The target is a FAD-binding PCMH-type domain-containing protein from Gammaproteobacteria.

Target sequence: MSAINIEQIQQQVLTATTLQLIGRGSQLQPTQAAILDMSLYQGVIDYHPQELMLTVKAGTTIEQIKQTLAVNNQALPFSTSSSTIGAAYAMGGAEFRDAVLGVKIIDGQGRVLNFGGQVMKNVAGYDVTRLLVGSKGKLAVICEVSLKVLPLAYVAQTNTSNSATVSQPSLLKQKIADGLKQVFDPKAVFV

Starting binder: SKYTVAEQIRLIDEALRDMLRAYRAGDDAEFNRLVDKSKSYFDDEDNMEMYFILVNVHLAVIDAQ

Predicted starting complex, target first:
């Protein structure tokens, strides 16, 4: 049972001037930002092993998820050094992006939004669920995650990742990235 | 090379506003016309792709509410 609920998370977003999201805080913290610890919002919501689908609260630990899946000889199709699934989402790359099926978020305006499935006008073939992978807590609070899982034997041999060096973005690219921040967090609550 | 950065920013901001208006009105023909026209504002395919991701995010948020 989670120690906090969606309404309490929503109120923290609505009342903060700035908010820093942590699941396992290990950095120097700004003195002015309020702290939101999503590890308090944990638990398995739904597990459908015959459909290879799992929905969990973002504070649920990777270890707990692995234990849950192991009952049916299943595993996560990605590797992570993060302790919770929400941190894995926020720090994730291509492997996480390929596994994610849906997400519930609370944005910087306090809106509770659910994504998963097709957008009616999909101009670029991307969806919000995959876009939010790697957002590092700067766009929204990741609250709940739906994932595809795989049989344990199938995923045993995959553990490849690369970090990319990021060059300075052009003014146009910066403008477009600011637009993404403006959609979800126009008051710059998340830092 | 067709536009300065300032011109590009103005054009894509105006286009986004007009796309969202057409989308909310259900005017598919105007929406598609604006999408096609806005492609000419870019001289870099990566920037164009990122812009249309932003467009899709706006549409997804409208649909999710």
């Amino acid at each position: 049972m989670s120690a906090i609920n969606i309404e309490q998370i929503q109120q923290q977003v609505l009342t903060a001037t700035t908010l820093q999201l942590i699941g396992r805080g290990s950095q120097l913290q700004p003195t002015q930002a309020a702290i939101l610890d999503m590890s308090l919002y944990q638990g398995v919501i739904d597990y459908h092993p015959q459909e290879l689908m799992l929905t969990v609260k973002a504070g649920t630990t990777i270890e707990q998820i692995k234990q849950t899946l192991a009952v049916n000889n299943q595993a996560l199709p990605f590797s992570t050094s993060s302790s919770t699934i929400g941190a894995a989402y926020a720090m994730g790359g291509a492997e996480f992006r390929d596994a994610v099926l849906g997400v519930k978020i609370i944005d910087g305006q306090g809106r509770v939004l659910n994504f998963g499935g097709q957008v009616m006008k999909n101009v670029a073939g991307y969806d919000v669920t995959r876009l939010l992978v790697g957002s590092k807590g700067k766009l929204a609070v990741i609250c709940e995650v739906s994932l595809k899982v795989l049989p344990l034997a199938y995923v045993a041999q995959t553990n490849t990742s690369n970090s990319a060096t990021v060059s300075q973005p052009s003014l146009l690219k910066q403008k477009i990235a600011d637009g993404l921040k403006q959609v979800f967090d126009p008051k710059a609550v998340f830092v | 090379s067709k536009y300065t950065v300032a011109e590009q920013i103005r054009l894509i901001d105006e286009a986004l506003r007009d796309m969202l208006r057409a989308y909310r009105a259900g005017d598919d023909a105007e929406f598609n016309r604006l999408v096609d026209k806005s492609k000419s504002y870019f001289d870099d395919e990566d920037n164009m792709e990122m812009y249309f991701i932003l467009v899709n995010v706006h549409l997804a948020v409208i649909d999710a509410q």

All structures and effects on binding described here are computed predictions, not measurements.

## Candidate 1

Q: Is the V5W/E49D variant a poorer binder than the starting design?

A: Yes, it is predicted to be poorer. Binder V5 grazes target L171 and L172, whereas W5 finds no stable partner. D49 keeps the contact with target Y126, but binder M50 loses target A177. Either change could be responsible, and the starting design remains the incumbent.

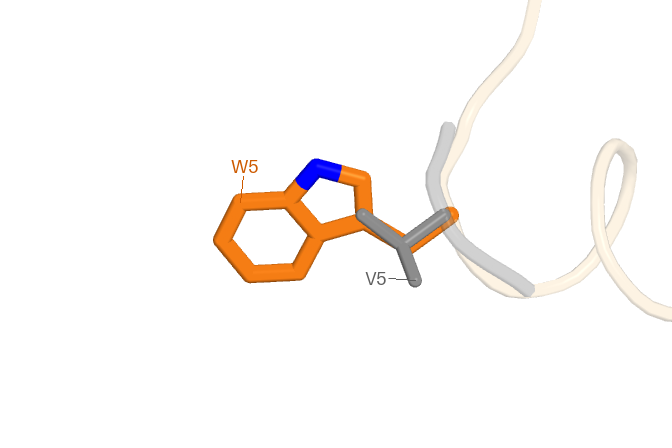
V5W, with the old side chain gray and the new one orange; target residues, blue in close-ups, are too distant to appear here. Throughout, dashed lines are the polar contacts of just the one model drawn; some don't hold up in repeat predictions, and the text doesn't count them.

## Candidate 2

Q: Is D28Y/H58L tolerated without loss of affinity?

A: No, predicted affinity is lost. Position 28 stays clear of the target, and L58 meets target V183 as histidine does. Binder L54 trades target I176 for V183, and binder N47 gains target K173, which does not clearly explain the loss.

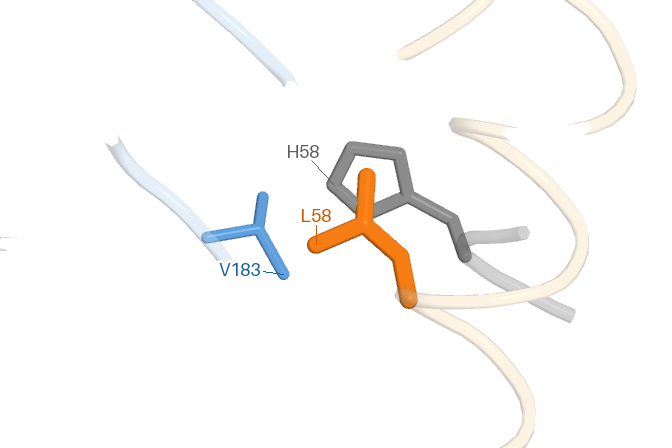
H58L beside target V183.

## Candidate 3

Q: Imagine the incumbent with only I9V/L59P added. How would its affinity compare?

A: Predicted affinity is comparable, and the incumbent stays. V9 still rests against target K175. Proline, usually awkward in a helix, gives up target K121; the binder shifts and its H58 leaves target V183. The contacts do not show why this costs so little.

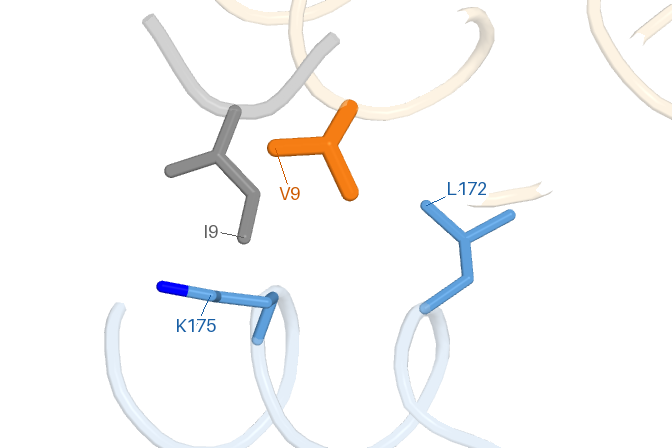
I9V with target L172 and K175.

## Candidate 4

Q: Does F31W/L59W make the binder stick better?

A: No, modelled binding is worse. W59 spreads across target M120, K121 and N122, where leucine meets only K121. However, W31 loses the hold that F31 has on target V123, which may outweigh that gain.

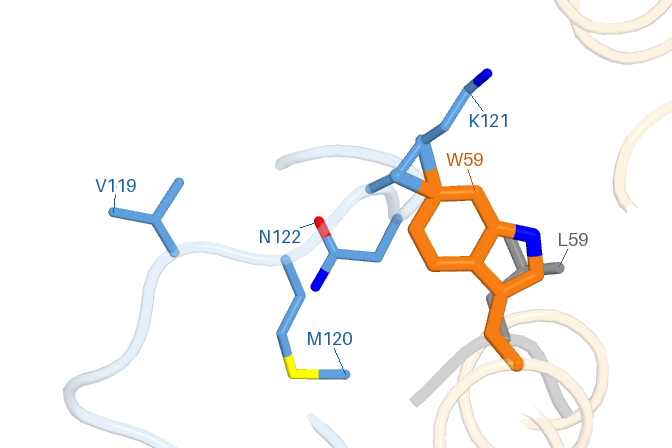
L59W with target V119, M120, K121 and N122.

## Candidate 5

Q: What is the verdict on V5E/L59R: a help, a hindrance, or neither?

A: A help to predicted binding, making this the new incumbent. In binder helix 1, E5 replaces a glancing contact with hydrogen bonds to target S170 and the backbone of L171 and L172. These leucines begin a helix, where free backbone NH groups suit a carboxylate. Binder I9 and I12 also gain target L172. R59 keeps target K121 and adds V123, so both changes may contribute.

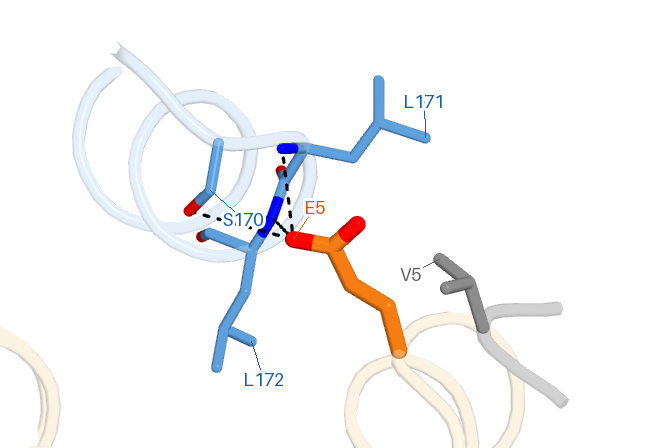
V5E with target S170, L171 and L172.

## Candidate 6

Q: Is the K39R/F42D variant a poorer binder than the new incumbent?

A: Yes, it is expected to bind less well. R39 loses a faint contact with target A124, and D42 puts a charge in place of a ring against target L172, probably a poor match for leucine. The binder shifts, and its E5 loses the hydrogen bonds to target S170 and L172.

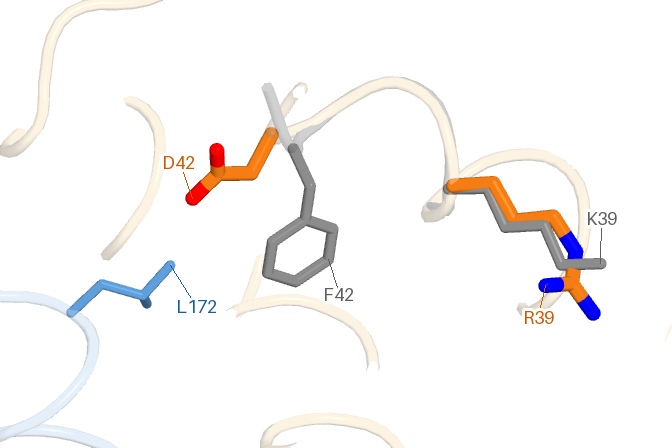
K39R/F42D with target L172.

## Candidate 7

Q: Is E49T/V57F tolerated without loss of affinity?

A: No, predicted affinity falls sharply. In the incumbent, E49 lies against target Y126, and V57 nestles among target V128, V183 and F184. Phenylalanine may be too large for that hydrophobic site, but the candidate cannot be placed reliably, so its contacts are unknown.

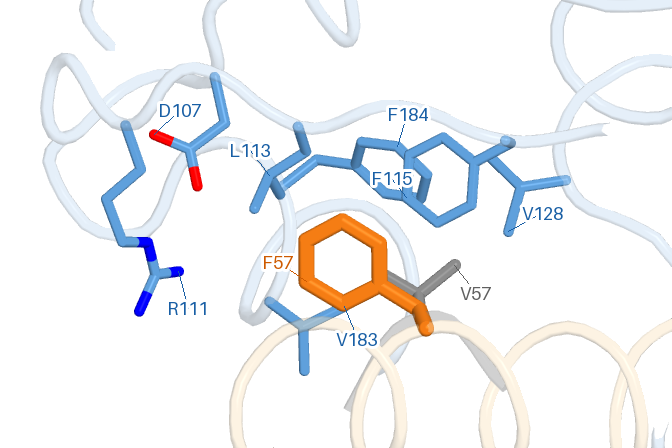
V57F with target residues including V128, V183 and F184.

## Candidate 8

Q: Suppose a binder differs from the incumbent only by E49F/L54I. How would its affinity compare?

A: Its computed affinity is much lower. F49 still meets target Y126, while I54 keeps target G179 and L180 but misses V183. Binder I12 and F42 also lose target L172. Isoleucine branches nearer the backbone than leucine and may seat helix 3 less well, though F49 could also be responsible.

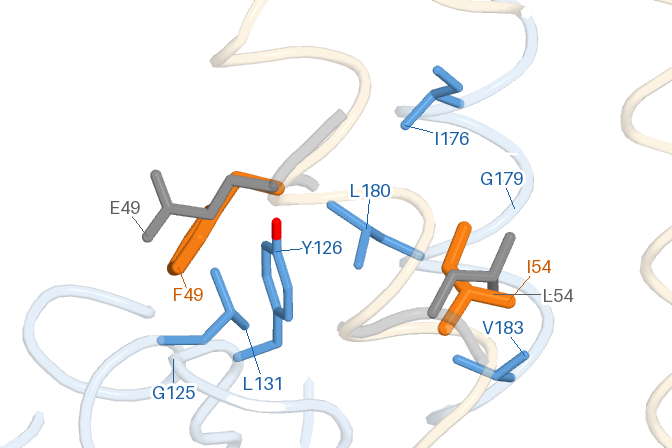
E49F/L54I with target residues including Y126, G179, L180 and V183.

## Candidate 9

Q: In your view, does I53F/R59Q improve binding?

A: No, predicted binding is far worse. F53 leaves target Y126 and reaches L180 and F184, while Q59 loses target V123 and only brushes K121. Binder N56 also loses its hydrogen bond to the backbone of target V123. The larger ring may wedge helix 3 away from that loop, or the arginine may be missed.

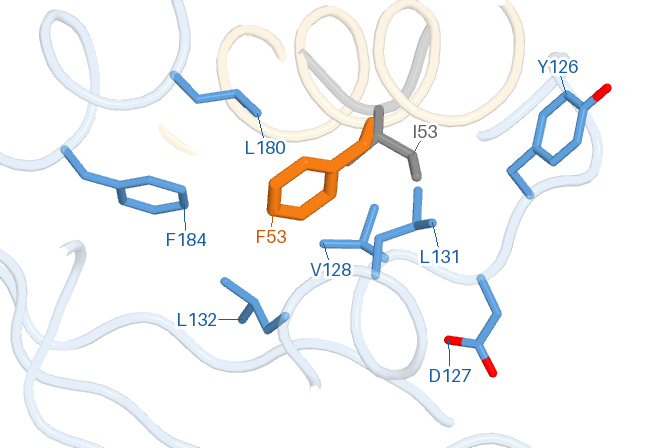
I53F with target residues including V128, L131, L180 and F184.

## Candidate 10

Q: Is E5K/F52I a help, a hindrance, or neither?

A: A large hindrance to predicted binding. K5 loses all of glutamate's contacts with target S170, L171 and L172, plausibly because lysine's side chain cannot accept hydrogen bonds. I52 loses the contacts F52 makes with target V123 and Y126, and the binder sits differently.

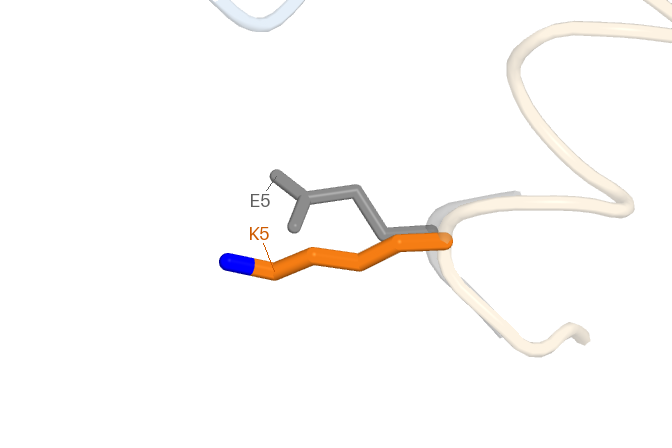
E5K, with no target residue near enough to draw.

## Candidate 11

Q: Does D13L/V57W make a poorer binder than the incumbent?

A: Yes, a far poorer one is predicted. L13 cannot form the salt bridge that D13 makes with target K175, and W57 may overfill valine's site, as suspected for phenylalanine. The binder's placement is too uncertain to confirm either explanation.

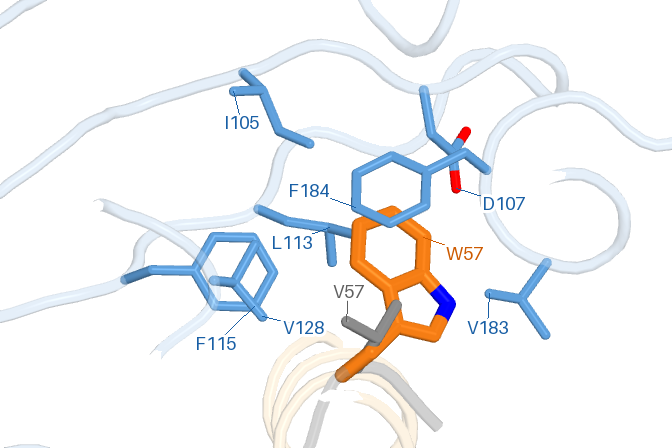
V57W with target residues including F115, V128, V183 and F184.

## Candidate 12

Q: Can the binder take N47D/M48A without losing affinity?

A: Yes, predicted affinity is roughly unchanged, and the incumbent stays. D47 keeps target L172 and adds a salt bridge to target K173. Meanwhile binder M50 loses that lysine, and A48 gives up a marginal contact with target Y126. Gains and losses may cancel.

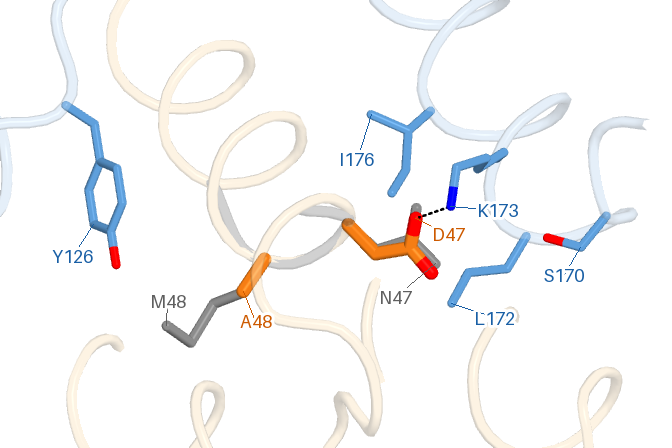
N47D/M48A with target residues including Y126, L172 and K173.

## Candidate 13

Q: Picture the incumbent altered only by D13E/I53A. How would its affinity compare?

A: Predicted affinity is much higher, and this becomes the incumbent. The longer E13 keeps the salt bridge to target K175 and now also lies against that lysine. A53 touches only target L131, where isoleucine also meets Y126 and V128. A smaller side chain may let helix 3 settle more comfortably, but neither change is tested alone.

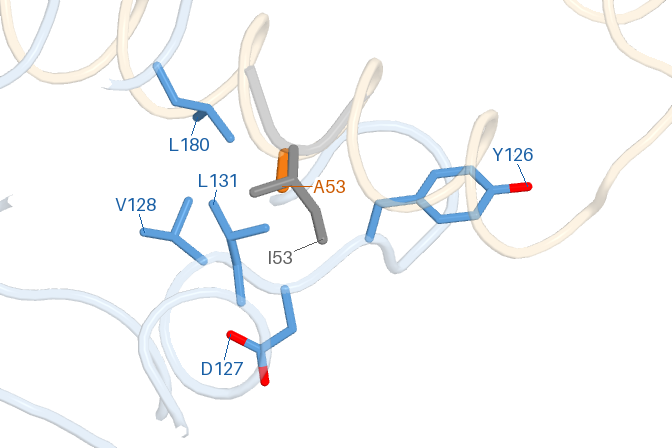
I53A with target residues including Y126, V128 and L131.

## Candidate 14

Q: Does I12T/H58F make the new incumbent stick better?

A: No, computed binding is worse. I12 covers target L172 and I176, whereas the smaller, polar T12 only skims L172. F58 retains target V183, but binder L54 loses it. Thinner hydrophobic packing is a plausible cause.

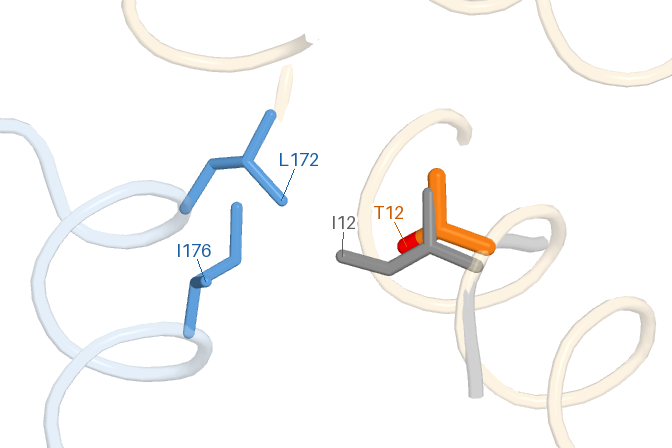
I12T with target L172 and I176.

## Candidate 15

Q: Could you give a verdict on E5L/A60Y: help, hindrance, or neither?

A: A hindrance, according to the prediction. L5 touches target L171 and L172 but cannot hydrogen-bond to their backbone as E5 does. Y60 extends alanine's contact with target F115 to L113 and M120, which apparently does not make up for the missing bonds.

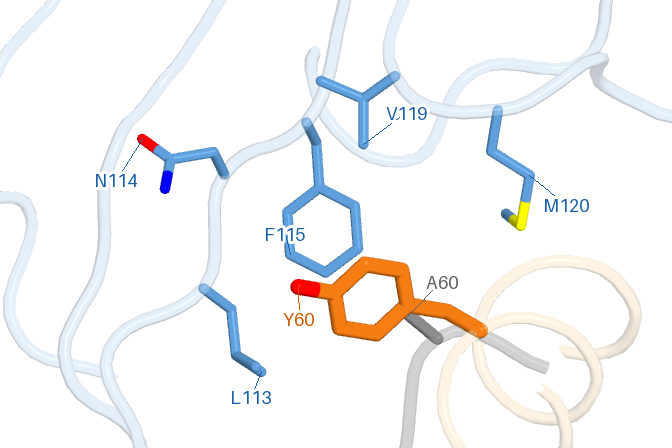
A60Y with target residues including L113, F115 and M120.

## Candidate 16

Q: Is the F31Y/F42L variant a poorer binder than the incumbent?

A: No, it is predicted to be equivalent, and the incumbent stays. Y31 keeps a ring against target V123, and L42 keeps a hydrophobic group against target L172. Binder R59 loses its hydrogen bond to the backbone of target K121, without evident net cost.

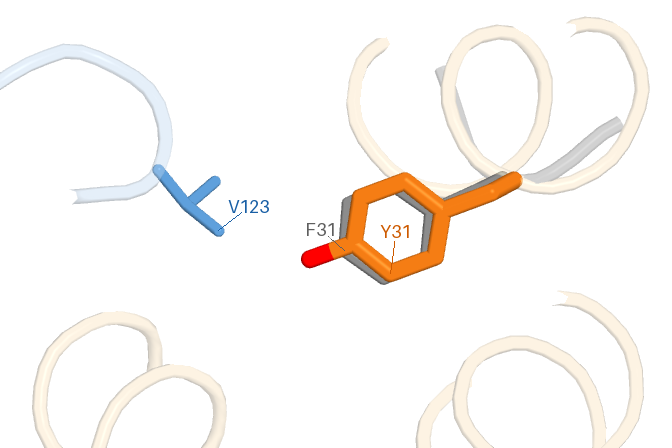
F31Y beside target V123.

## The resulting design

The best design is candidate 13, which carries V5E/D13E/I53A/L59R and is predicted to bind far better than the starting design.

Final binder: SKYTEAEQIRLIEEALRDMLRAYRAGDDAEFNRLVDKSKSYFDDEDNMEMYFALVNVHRAVIDAQ

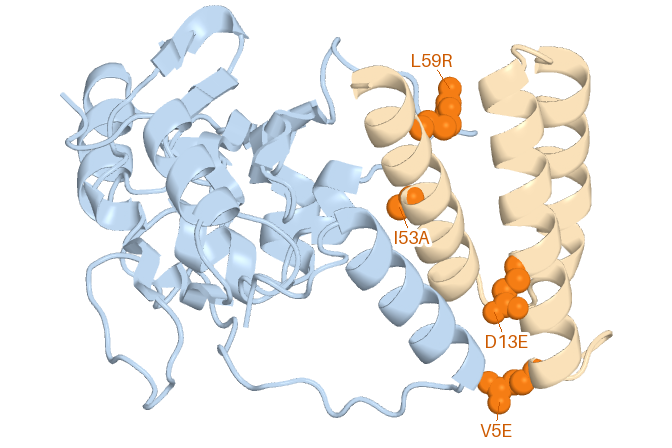
The final complex, with the target pale blue, the binder pale orange and the V5E/D13E/I53A/L59R side chains as orange spheres.

## What this target wants

On binder helix 1, the predictions favor glutamate at position 5 to cap the target helix beginning at L171, and an acidic residue at 13 for target K175. Hydrophobic side chains at binder positions 9, 12 and 42 cover target L172.

On helix 3, they favor M50 and L54 against the target helix spanning K173 to V183, with compact side chains at binder positions 53 and 57 facing target L131, V128 and F184. The target loop around V123 suits aromatic residues at binder positions 31 and 52, and its backbone offers hydrogen bonds to binder N56 and R59.

The predictions argue against large rings at binder positions 53 and 57, polar replacements at 12 and 42, and giving up E5, although these lessons are inferred from paired changes. A side chain that touches more of the target does not necessarily improve predicted binding.